Engineer: The target is a bacterial Na+-translocating membrane potential-generating system MpsC domain-containing protein: MTKGQIEAKISEAVSKFEIEYMGRGPKQIKTIITEDIIVVRLIGFLSPTEKKLAQTKEGIELIKKVRATLFENAKDDLANLIKQVIDVDIAGIYSDVNTVNGEKVIVITLNENLEKKLSQ

The starting antibody Fv, numbered sequentially along each chain: VH: QVQLVQSGAEVKKPGASVKVSCKASGYPFLLYFIHWVRQAPGQGLEWMGRINPFYGNTKYAPRLQDRVTMTRDTSTSTVYMELSSLRSEDTAVYYCARREKRGGKEEMVWGQGTTVTVSS VL: DVVMTQSPLSLPVTLGQPASISCKSSQSFRHKNGSNFLNWFQQRPGQSPRRLIYKLSNRLSGVPDRFSGSGSGTDFTLKISRVEAEDVGVYYCMQDFMLRWTFGQGTRLEIK

A model of the two together, with the target as the first chain:
């Protein structure tokens, strides 16, 4: 598989994860493999209810706390989904949400250079 | 103290429905999934499904998905499991359960169980 | 649809002797499974299940070290190195995949 095909399959895996855990997927998802890092951007991930909550400081804190807790409880499941697509070990998985622009970022660090491995 | 307290025993006729409640206390209700598991007399444990209390999204066991509905009331920190078109084989103890990670270790809390008897 | 199959279903054991319970999955959870969320539960009569082992081999707090879990692929094992009277009950394996739980049929451990 090409780098671009693997990036697309990772996007599909992350979308499946978001639907199962958050009840809906993002409007747009982009995945980039660079060196030993995978970056996944989720755009348009906030529901209408979350957009309304995000108008207050308390609502923002609630959204971030819910999403962070759900992610921490489930990130080993996400790792397993990604390892169906890639043949390298995962060193770490990180995420954060931006409630202003409705964007989420997931960063996956790897134990070896996947980009180089795929070009061979 | 984390607790899941379930509603009392029910006796039902075939074809009826039953709705079991599970009231959560001692933890942030919105941050964790609630699962439902049942156990027929002398039989093993059967997973029925789970619900996300914040978003309300559910996933049900395929064998039960046509008959089971899970809902929640966030104002009372309560989840509900409703099983329709009851049959004698639905006679069981019904449990709610919650899983969370604490300090990197997985924890699990179970309700006390609700006996549902279906008899003609 | 995943099926978890336990054997034996009934396990009479002499006090102080080892016990071994097998659990087999109907499918491998991806040939590249990094983490396997195989759990072991103990259920005493009239009680809710108690989790003993998570992620194949990790004991929960308060679980005696005579309990150990192992396995790979589709084959998993719970061992009790020296059975004590308090170990009587039914033991279940359970696979947790994407918040979907699949239990084995259970193994009843009894003292001979």
């Amino acid at each position: 598989m090409t780098k671009g095909q693997i990036e697309a399959k990772i996007s599909e895996a992350v979308s499946k994860f978001e639907i199962e855990y958050m009840g809906r997927g993002p409007k747009q998802i982009k995945t980039i493999i660079t060196e030993d890092i995978i970056v996944v951007r989720l755009i348009g991930f906030l529901s209408p209810t979350e957009k309304k909550l995000a108008q207050t400081k308390e609502g923002i804190e609630l959204i971030k706390k819910v999403r962070a807790t759900l992610f921490e409880n489930a990130k080993d499941d996400l790792a397993n989904l990604i390892k169906q697509v890639i043949d390298v070990d995962i060193a770490g998985i990180y995420s954060d949400v931006n409630t202003v622009n409705g964007e989420k970022v997931i960063v996956i660090t790897l134990n070896e250079n996947l980009e180089k491995k795929l070009s061979q | 103290q984390v607790q899941l307290v379930q509603s009392g025993a029910e006796v039902k006729k075939p074809g009826a429905s039953v709705k079991v409640s599970c009231k959560a206390s001692g933890y942030p209700f919105l941050l964790y999934f609630i699962h439902w598991v049942r156990q027929a007399p002398g039989q093993g444990l059967e997973w029925m499904g789970r619900i996300n209390p914040f978003y309300g999204n559910t996933k049900y066991a395929p064998r039960l998905q046509d008959r089971v509905t899970m809902t929640r009331d966030t104002s009372t920190s309560t989840v509900y499991m409703e099983l329709s078109s009851l049959r004698s084989e639905d006679t069981a103890v019904y449990y709610c359960a919650r899983r969370e990670k604490r300090g990197g270790k997985e924890e699990m809390v179970w309700g006390q169980g609700t006996t549902v008897t279906v008899s003609s | 649809d995943v099926v978890m199959t336990q054997s034996p279903l009934s396990l009479p054991v002499t006090l102080g002797q080892p016990a071994s319970i097998s659990c087999k999955s109907s499918q491998s959870f991806r040939h590249k499974n990094g983490s396997n969320f195989l759990n072991w539960f103990q259920q005493r009569p009239g009680q809710s299940p108690r989790r003993l082992i998570y992620k194949l081999s990790n004991r929960l707090s308060g679980v005696p070290d005579r309990f150990s879990g192992s396995g790979s692929g589709t084959d998993f094992t719970l061992k009790i190195s020296r059975v004590e009277a308090e170990d009587v009950g039914v033991y279940y394996c359970m696979q947790d995949f994407m918040l979907r739980w699949t239990f084995g049929q259970g193994t009843r451990l009894e003292i001979k």

Analyst: All structures and binding outcomes here are computed, not measured.

Engineer: VL Asn33 has no steady contact, while VL Met98 rests against target Glu20, Tyr21, Asp77 and Leu81. Characterise the outcome of VL Asn33→Asp/Met98→Leu.

Analyst: Essentially unchanged predicted binding, so the start remains the incumbent. Aspartate pairs with target Lys83, and leucine contacts target Lys16, Asp77 and Leu81. Gains and losses may cancel.

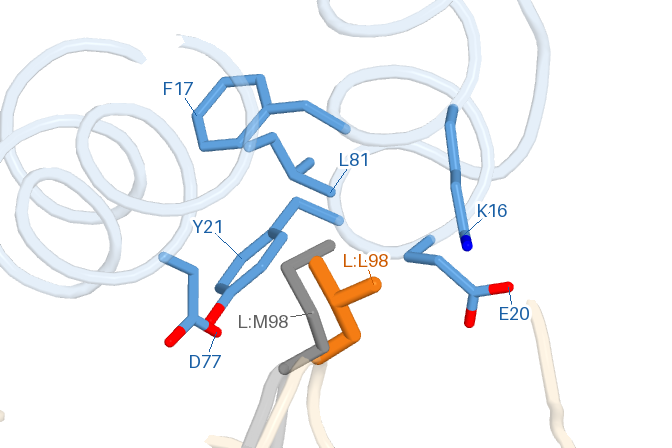
VL Met98→Leu near target Glu20, Tyr21, Asp77 and Leu81, with the old side chain gray, the new orange and the target blue. Each close-up shows one of several predicted models, with close polar atoms joined by dashes; the description keeps to bonds found in a majority of the models.

Engineer: VH Asn52 hydrogen-bonds to target Tyr21's backbone. Is VH Asn52→Phe better, worse or the same?

Analyst: Better in prediction, and it becomes the incumbent. The ring lies against target Val66 and Leu70, and covering that hydrophobic patch probably outweighs the lost hydrogen bond.

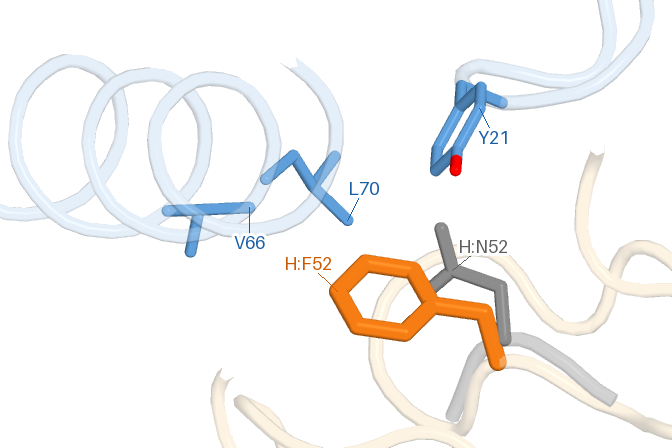
VH Asn52→Phe beside target Tyr21, Val66 and Leu70.

Engineer: VL Arg30 lacks a stable partner, and VL Met98 now also touches target Phe17. Does VL Arg30→Leu/Met98→Leu tighten or loosen the modelled complex?

Analyst: Neither, so the incumbent stays. VL Leu30 finds no partner, while VL Leu98 keeps target Glu20 and Asp77, apparently an adequate substitute.

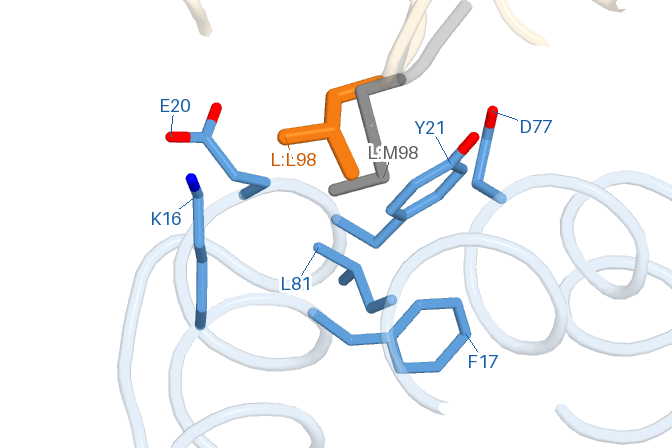
VL Met98→Leu near target Phe17, Glu20 and Asp77.

Engineer: VL Phe29 leans on target Asn80. With that methionine swap again, does VL Phe29→Glu/Met98→Leu attach better?

Analyst: No, it is predicted to attach less well. Glutamate only grazes target Gln84, and VH Arg102 loses its salt bridge to target Asp77. Since earlier variants tolerate the leucine, glutamate is the likelier cause.

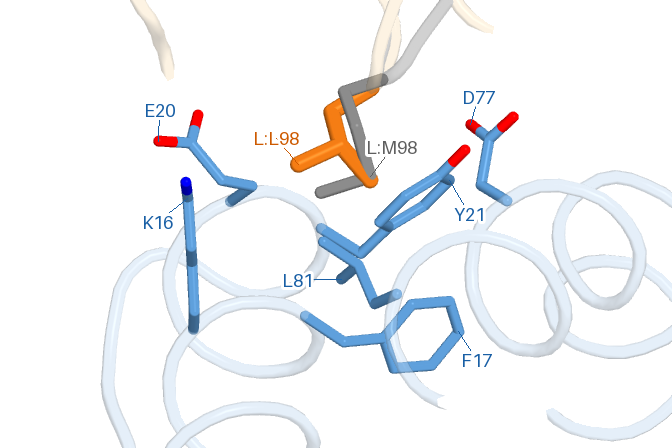
VL Met98→Leu beside target Glu20, Asp77 and Leu81.

Engineer: VH Leu31 touches target Val66, VH Glu100 brushes target Asn73, and VH Phe52 and VL Met98 occupy their patches. Characterise VH Leu31→Asn/Phe52→Ala/Glu100→Ser with VL Met98→Tyr.

Analyst: Greatly impaired predicted binding. No reliable pose emerges, so new contacts are unknown. Losing hydrophobic cover over target Val66 may contribute.

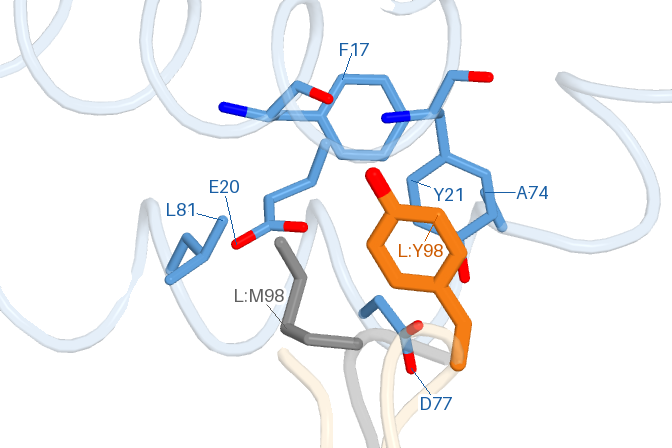
VL Met98→Tyr, overlaid on the earlier pose, near target Tyr21, Asp77 and Leu81.

Engineer: VH Asn57 touches target Gly23, and VH Arg102 bonds with target Asn73 and Asp77. Changing both alongside two positions just discussed, is VH Phe52→Asp/Asn57→Asp/Glu100→Asp/Arg102→Ser better, worse or the same?

Analyst: Far worse in prediction, with no trustworthy placement. Putting charge against target Val66 and Leu70 is plausibly costly, though no swap is isolated.

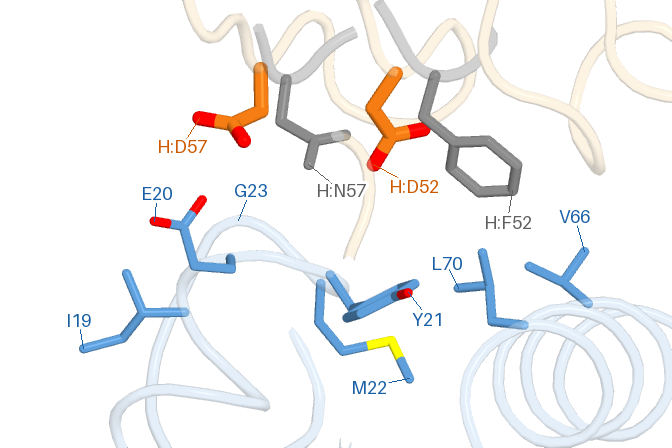
VH Phe52→Asp/Asn57→Asp, overlaid on the earlier pose, near target Gly23, Val66 and Leu70.

Engineer: Does VL Arg30→Leu alone, replacing that unpartnered arginine, tighten or loosen the modelled complex?

Analyst: Neither. Leucine also makes no lasting contact, which probably explains the tolerance.

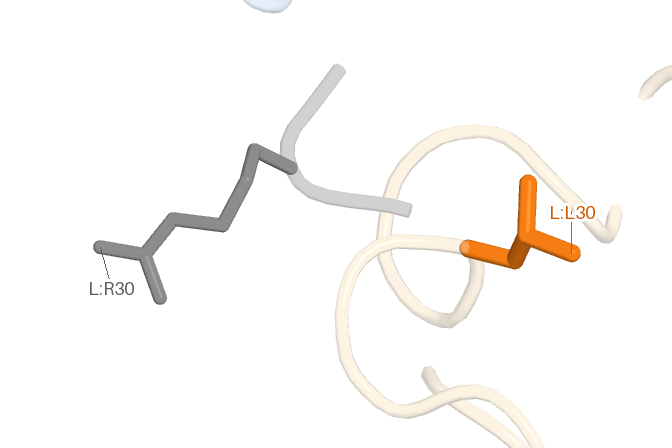
VL Arg30→Leu, with the old binder overlaid on the new pose and no target residue close enough to draw.

Engineer: VH Asn57 meets target Gly23, and VL His31 meets target Ala79, Asn80 and Lys83. Does VH Asn57→Val with VL His31→Gln attach better?

Analyst: No, about as before in the model, and the incumbent stays. Valine touches target Met22 while glutamine disengages, suggesting neither original side chain is essential.

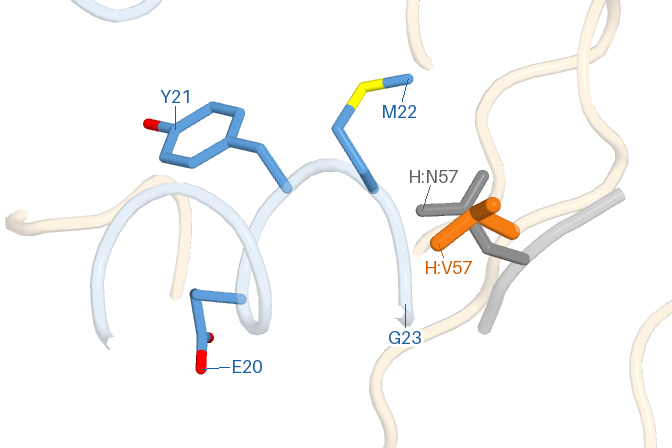
VH Asn57→Val beside target Met22 and Gly23.

Engineer: VH Phe54 covers target Leu62 and Val66, while VH Phe52, VH Arg102 and VL Met98 sit as before. Characterise VH Phe52→Ile/Phe54→Lys/Arg102→Val with VL Met98→Tyr.

Analyst: Severely impaired predicted binding, without a dependable pose. Removing two rings from the hydrophobic patch may hurt, as may the bulky tyrosine.

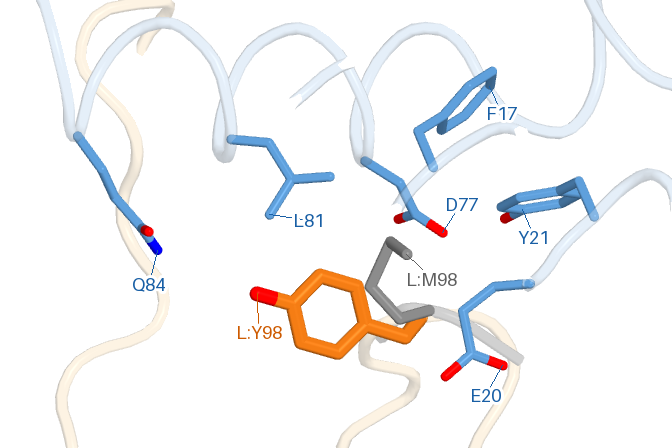
VL Met98→Tyr, overlaid on the earlier pose, near target Phe17, Tyr21 and Leu81.

Engineer: VH Pro28 has no steady contact, and VL His31 still meets target Ala79, Asn80 and Lys83. Is VH Pro28→Glu with VL His31→Leu better, worse or the same?

Analyst: Better in prediction, and both swaps carry forward. Glutamate forms a salt bridge with target Lys65, leucine rests on target Asn80, and VL Arg100 pairs with target Glu20. The added charge pairs may help, although VH Arg102 loses its own.

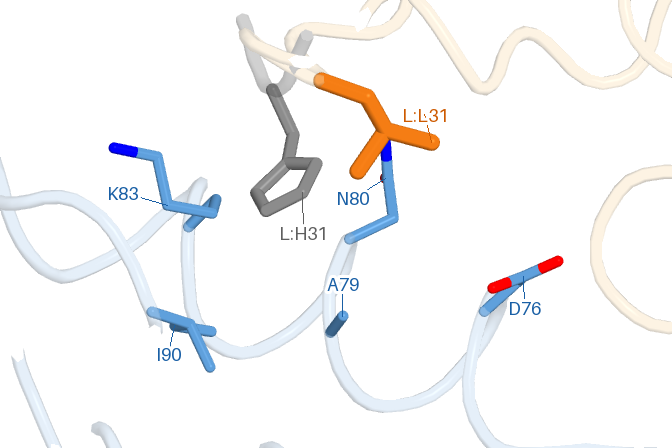
VL His31→Leu beside target Ala79, Asn80 and Lys83.

Engineer: VH Lys59 pairs with target Glu20, VH Arg99 skims target Asn73, and VH Glu100 and VL Ser35 lack stable contacts. Does VH Lys59→Arg/Arg99→Tyr/Glu100→Thr with VL Ser35→Lys tighten or loosen the complex?

Analyst: It tightens the modelled complex and becomes the incumbent. Arginine keeps the salt bridge, lies along target Glu20 and hydrogen-bonds to target Ile19's backbone. Threonine meets target Asn73, while tyrosine and lysine find no steady partner. Arginine's broader hydrogen-bonding group may help, but credit cannot be divided.

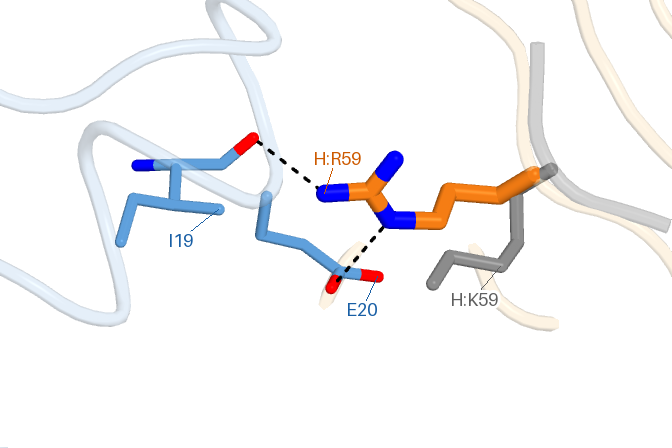
VH Lys59→Arg beside target Ile19 and Glu20.

Engineer: VH Arg50 holds target Glu20 by a salt bridge and a hydrogen bond to its backbone. Does VH Arg50→Glu attach better?

Analyst: No, it is predicted to attach far less well. Both bonds vanish, and VH Arg59 releases target Ile19. Placing an acid near target Glu20 probably turns attraction into repulsion.

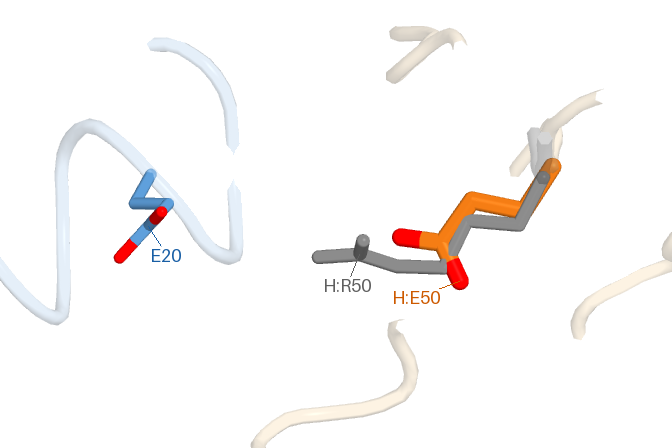
VH Arg50→Glu near target Glu20.

Engineer: VH Glu28 pairs with target Lys65, and VH Arg102 grazes target Glu72 and Asn73. VL Arg30 and Leu31 now hold target Asn80 and its neighbours. Characterise VH Glu28→Ser/Arg102→Leu with VL Arg30→Thr/Leu31→His.

Analyst: Roughly unchanged predicted binding, so the incumbent stays. Histidine touches target Ala79 and Asn80, leucine and threonine make glancing contacts, and the bridge to target Lys65 disappears, suggesting it is dispensable here.

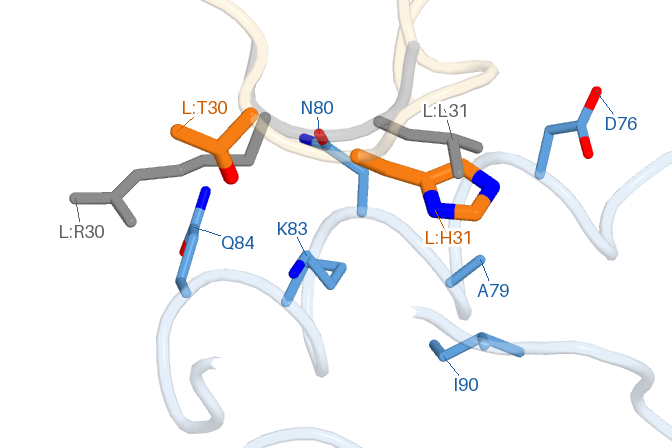
VL Arg30→Thr/Leu31→His near target Ala79, Asn80 and Lys83.

Engineer: VL Leu31 contacts target Asp76, Ala79 and Asn80. Is VL Leu31→Ile better, worse or the same?

Analyst: About the same in prediction, so leucine stays. Isoleucine only brushes target Asn80, but neighbouring VL Arg30 and Lys32 gain backbone hydrogen bonds, perhaps compensating.

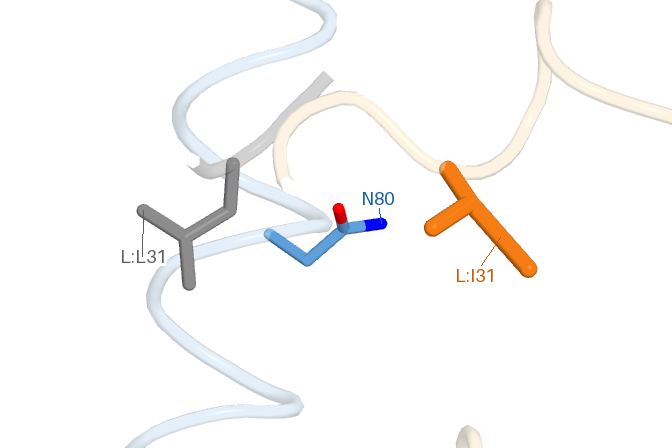
VL Leu31→Ile near target Asn80, with the old binder overlaid on the new pose.

Engineer: VL Phe29 skims target Asn80, and VL Leu99 rests on target Tyr21. Does VL Phe29→Thr/Leu99→Tyr tighten or loosen the modelled complex?

Analyst: Neither, and the incumbent stays. Threonine grazes target Gln84, while tyrosine keeps target Tyr21 and hydrogen-bonds to target Asn73's backbone. VH Arg50 loses its salt bridge but gains a hydrogen bond, so the changes may balance.

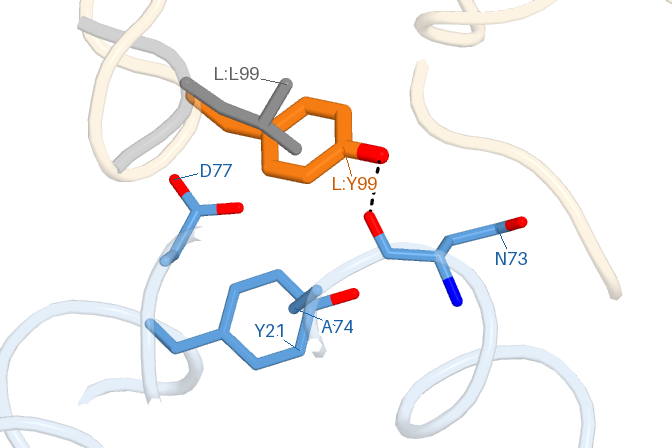
VL Leu99→Tyr beside target Tyr21 and Asn73.

Engineer: VL Phe37 covers target Asp76, Asp77 and Asn80, VL Lys55 pairs with target Asp76, and VL Phe29 and Met98 sit much as before. Does VL Phe29→Thr/Phe37→Tyr/Lys55→His/Met98→Arg attach better?

Analyst: No, predicted attachment is much weaker. Tyrosine hydrogen-bonds to target Asp76, but histidine and threonine have no steady partners. Arginine pairs with target Glu20 yet approaches positively charged target Lys16. That repulsion and the lost VL Lys55 bridge may both contribute.

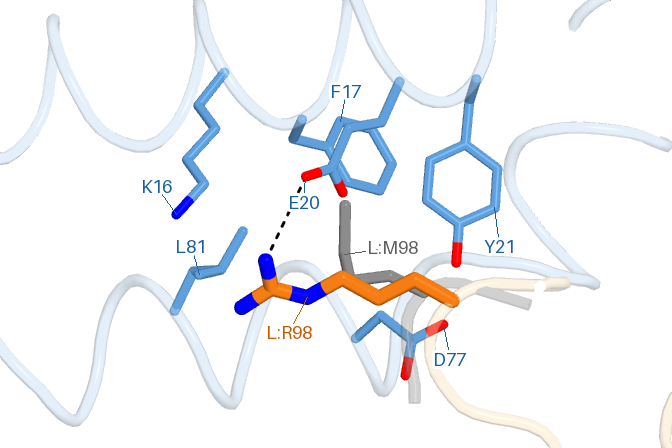
VL Met98→Arg near target Lys16, Glu20 and Asp77.

Engineer: VH Glu106 brushes target Thr69 and Asn73, VL Arg100 pairs with target Glu20, and VL Phe37 and Lys55 still engage target Asp76. Characterise VH Glu106→Tyr with VL Phe37→Lys/Lys55→Tyr/Arg100→Lys.

Analyst: Impaired predicted binding. VL Lys37 pairs with target Asp77 and VL Tyr55 hydrogen-bonds to target Asp76, but VH Tyr106 and VL Lys100 make no lasting contact. Reduced contact around target Glu20 may outweigh the gains.

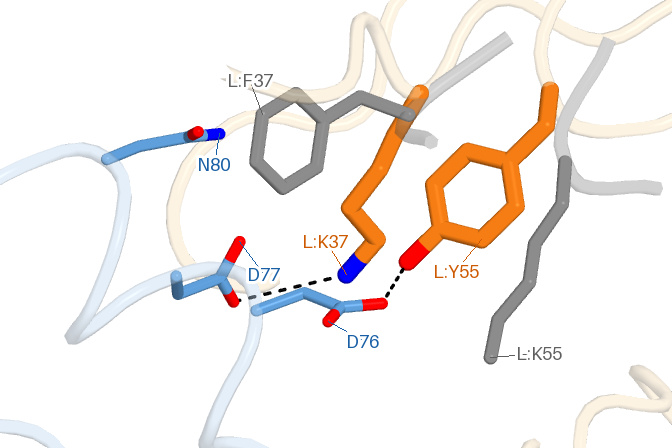
VL Phe37→Lys/Lys55→Tyr beside target Asp76, Asp77 and Asn80.

Engineer: Which design is best overall?

Analyst: The incumbent, carrying VH Pro28→Glu/Asn52→Phe/Lys59→Arg/Arg99→Tyr/Glu100→Thr and VL His31→Leu/Ser35→Lys. It is predicted to bind far better than the start, with a confidently modelled interface.

Its sequence: VH: QVQLVQSGAEVKKPGASVKVSCKASGYEFLLYFIHWVRQAPGQGLEWMGRIFPFYGNTRYAPRLQDRVTMTRDTSTSTVYMELSSLRSEDTAVYYCARYTKRGGKEEMVWGQGTTVTVSS VL: DVVMTQSPLSLPVTLGQPASISCKSSQSFRLKNGKNFLNWFQQRPGQSPRRLIYKLSNRLSGVPDRFSGSGSGTDFTLKISRVEAEDVGVYYCMQDFMLRWTFGQGTRLEIK

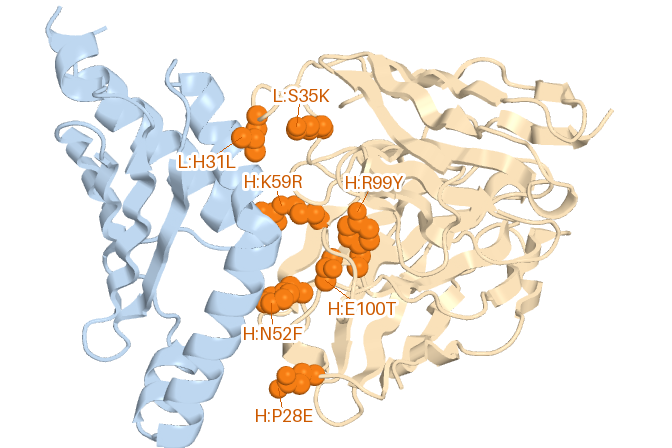
The whole final complex, with the target pale blue, the binder pale orange and side chains differing from the start as orange spheres.

Engineer: What does this target want from a binder?

Analyst: The predictions favor aromatic side chains at VH 52 and 54, over target Leu62, Val66 and Leu70. VH Phe52 is the only gain traced to a single swap. They also favor arginines around target Glu20, at VH 50, VH 59 and VL 100. Near target Asp76 and Asp77, they support keeping VL Phe37, VL Lys55 and a nonpolar methionine or leucine at VL 98, though that evidence comes from combined swaps. VL 30 and 31 tolerate several side chains.

The clearest thing to avoid is an acid at VH 50. Less certainly, the predictions disfavor small or charged residues on the hydrophobic patch, tyrosine or arginine at VL 98, and glutamate at VL 29.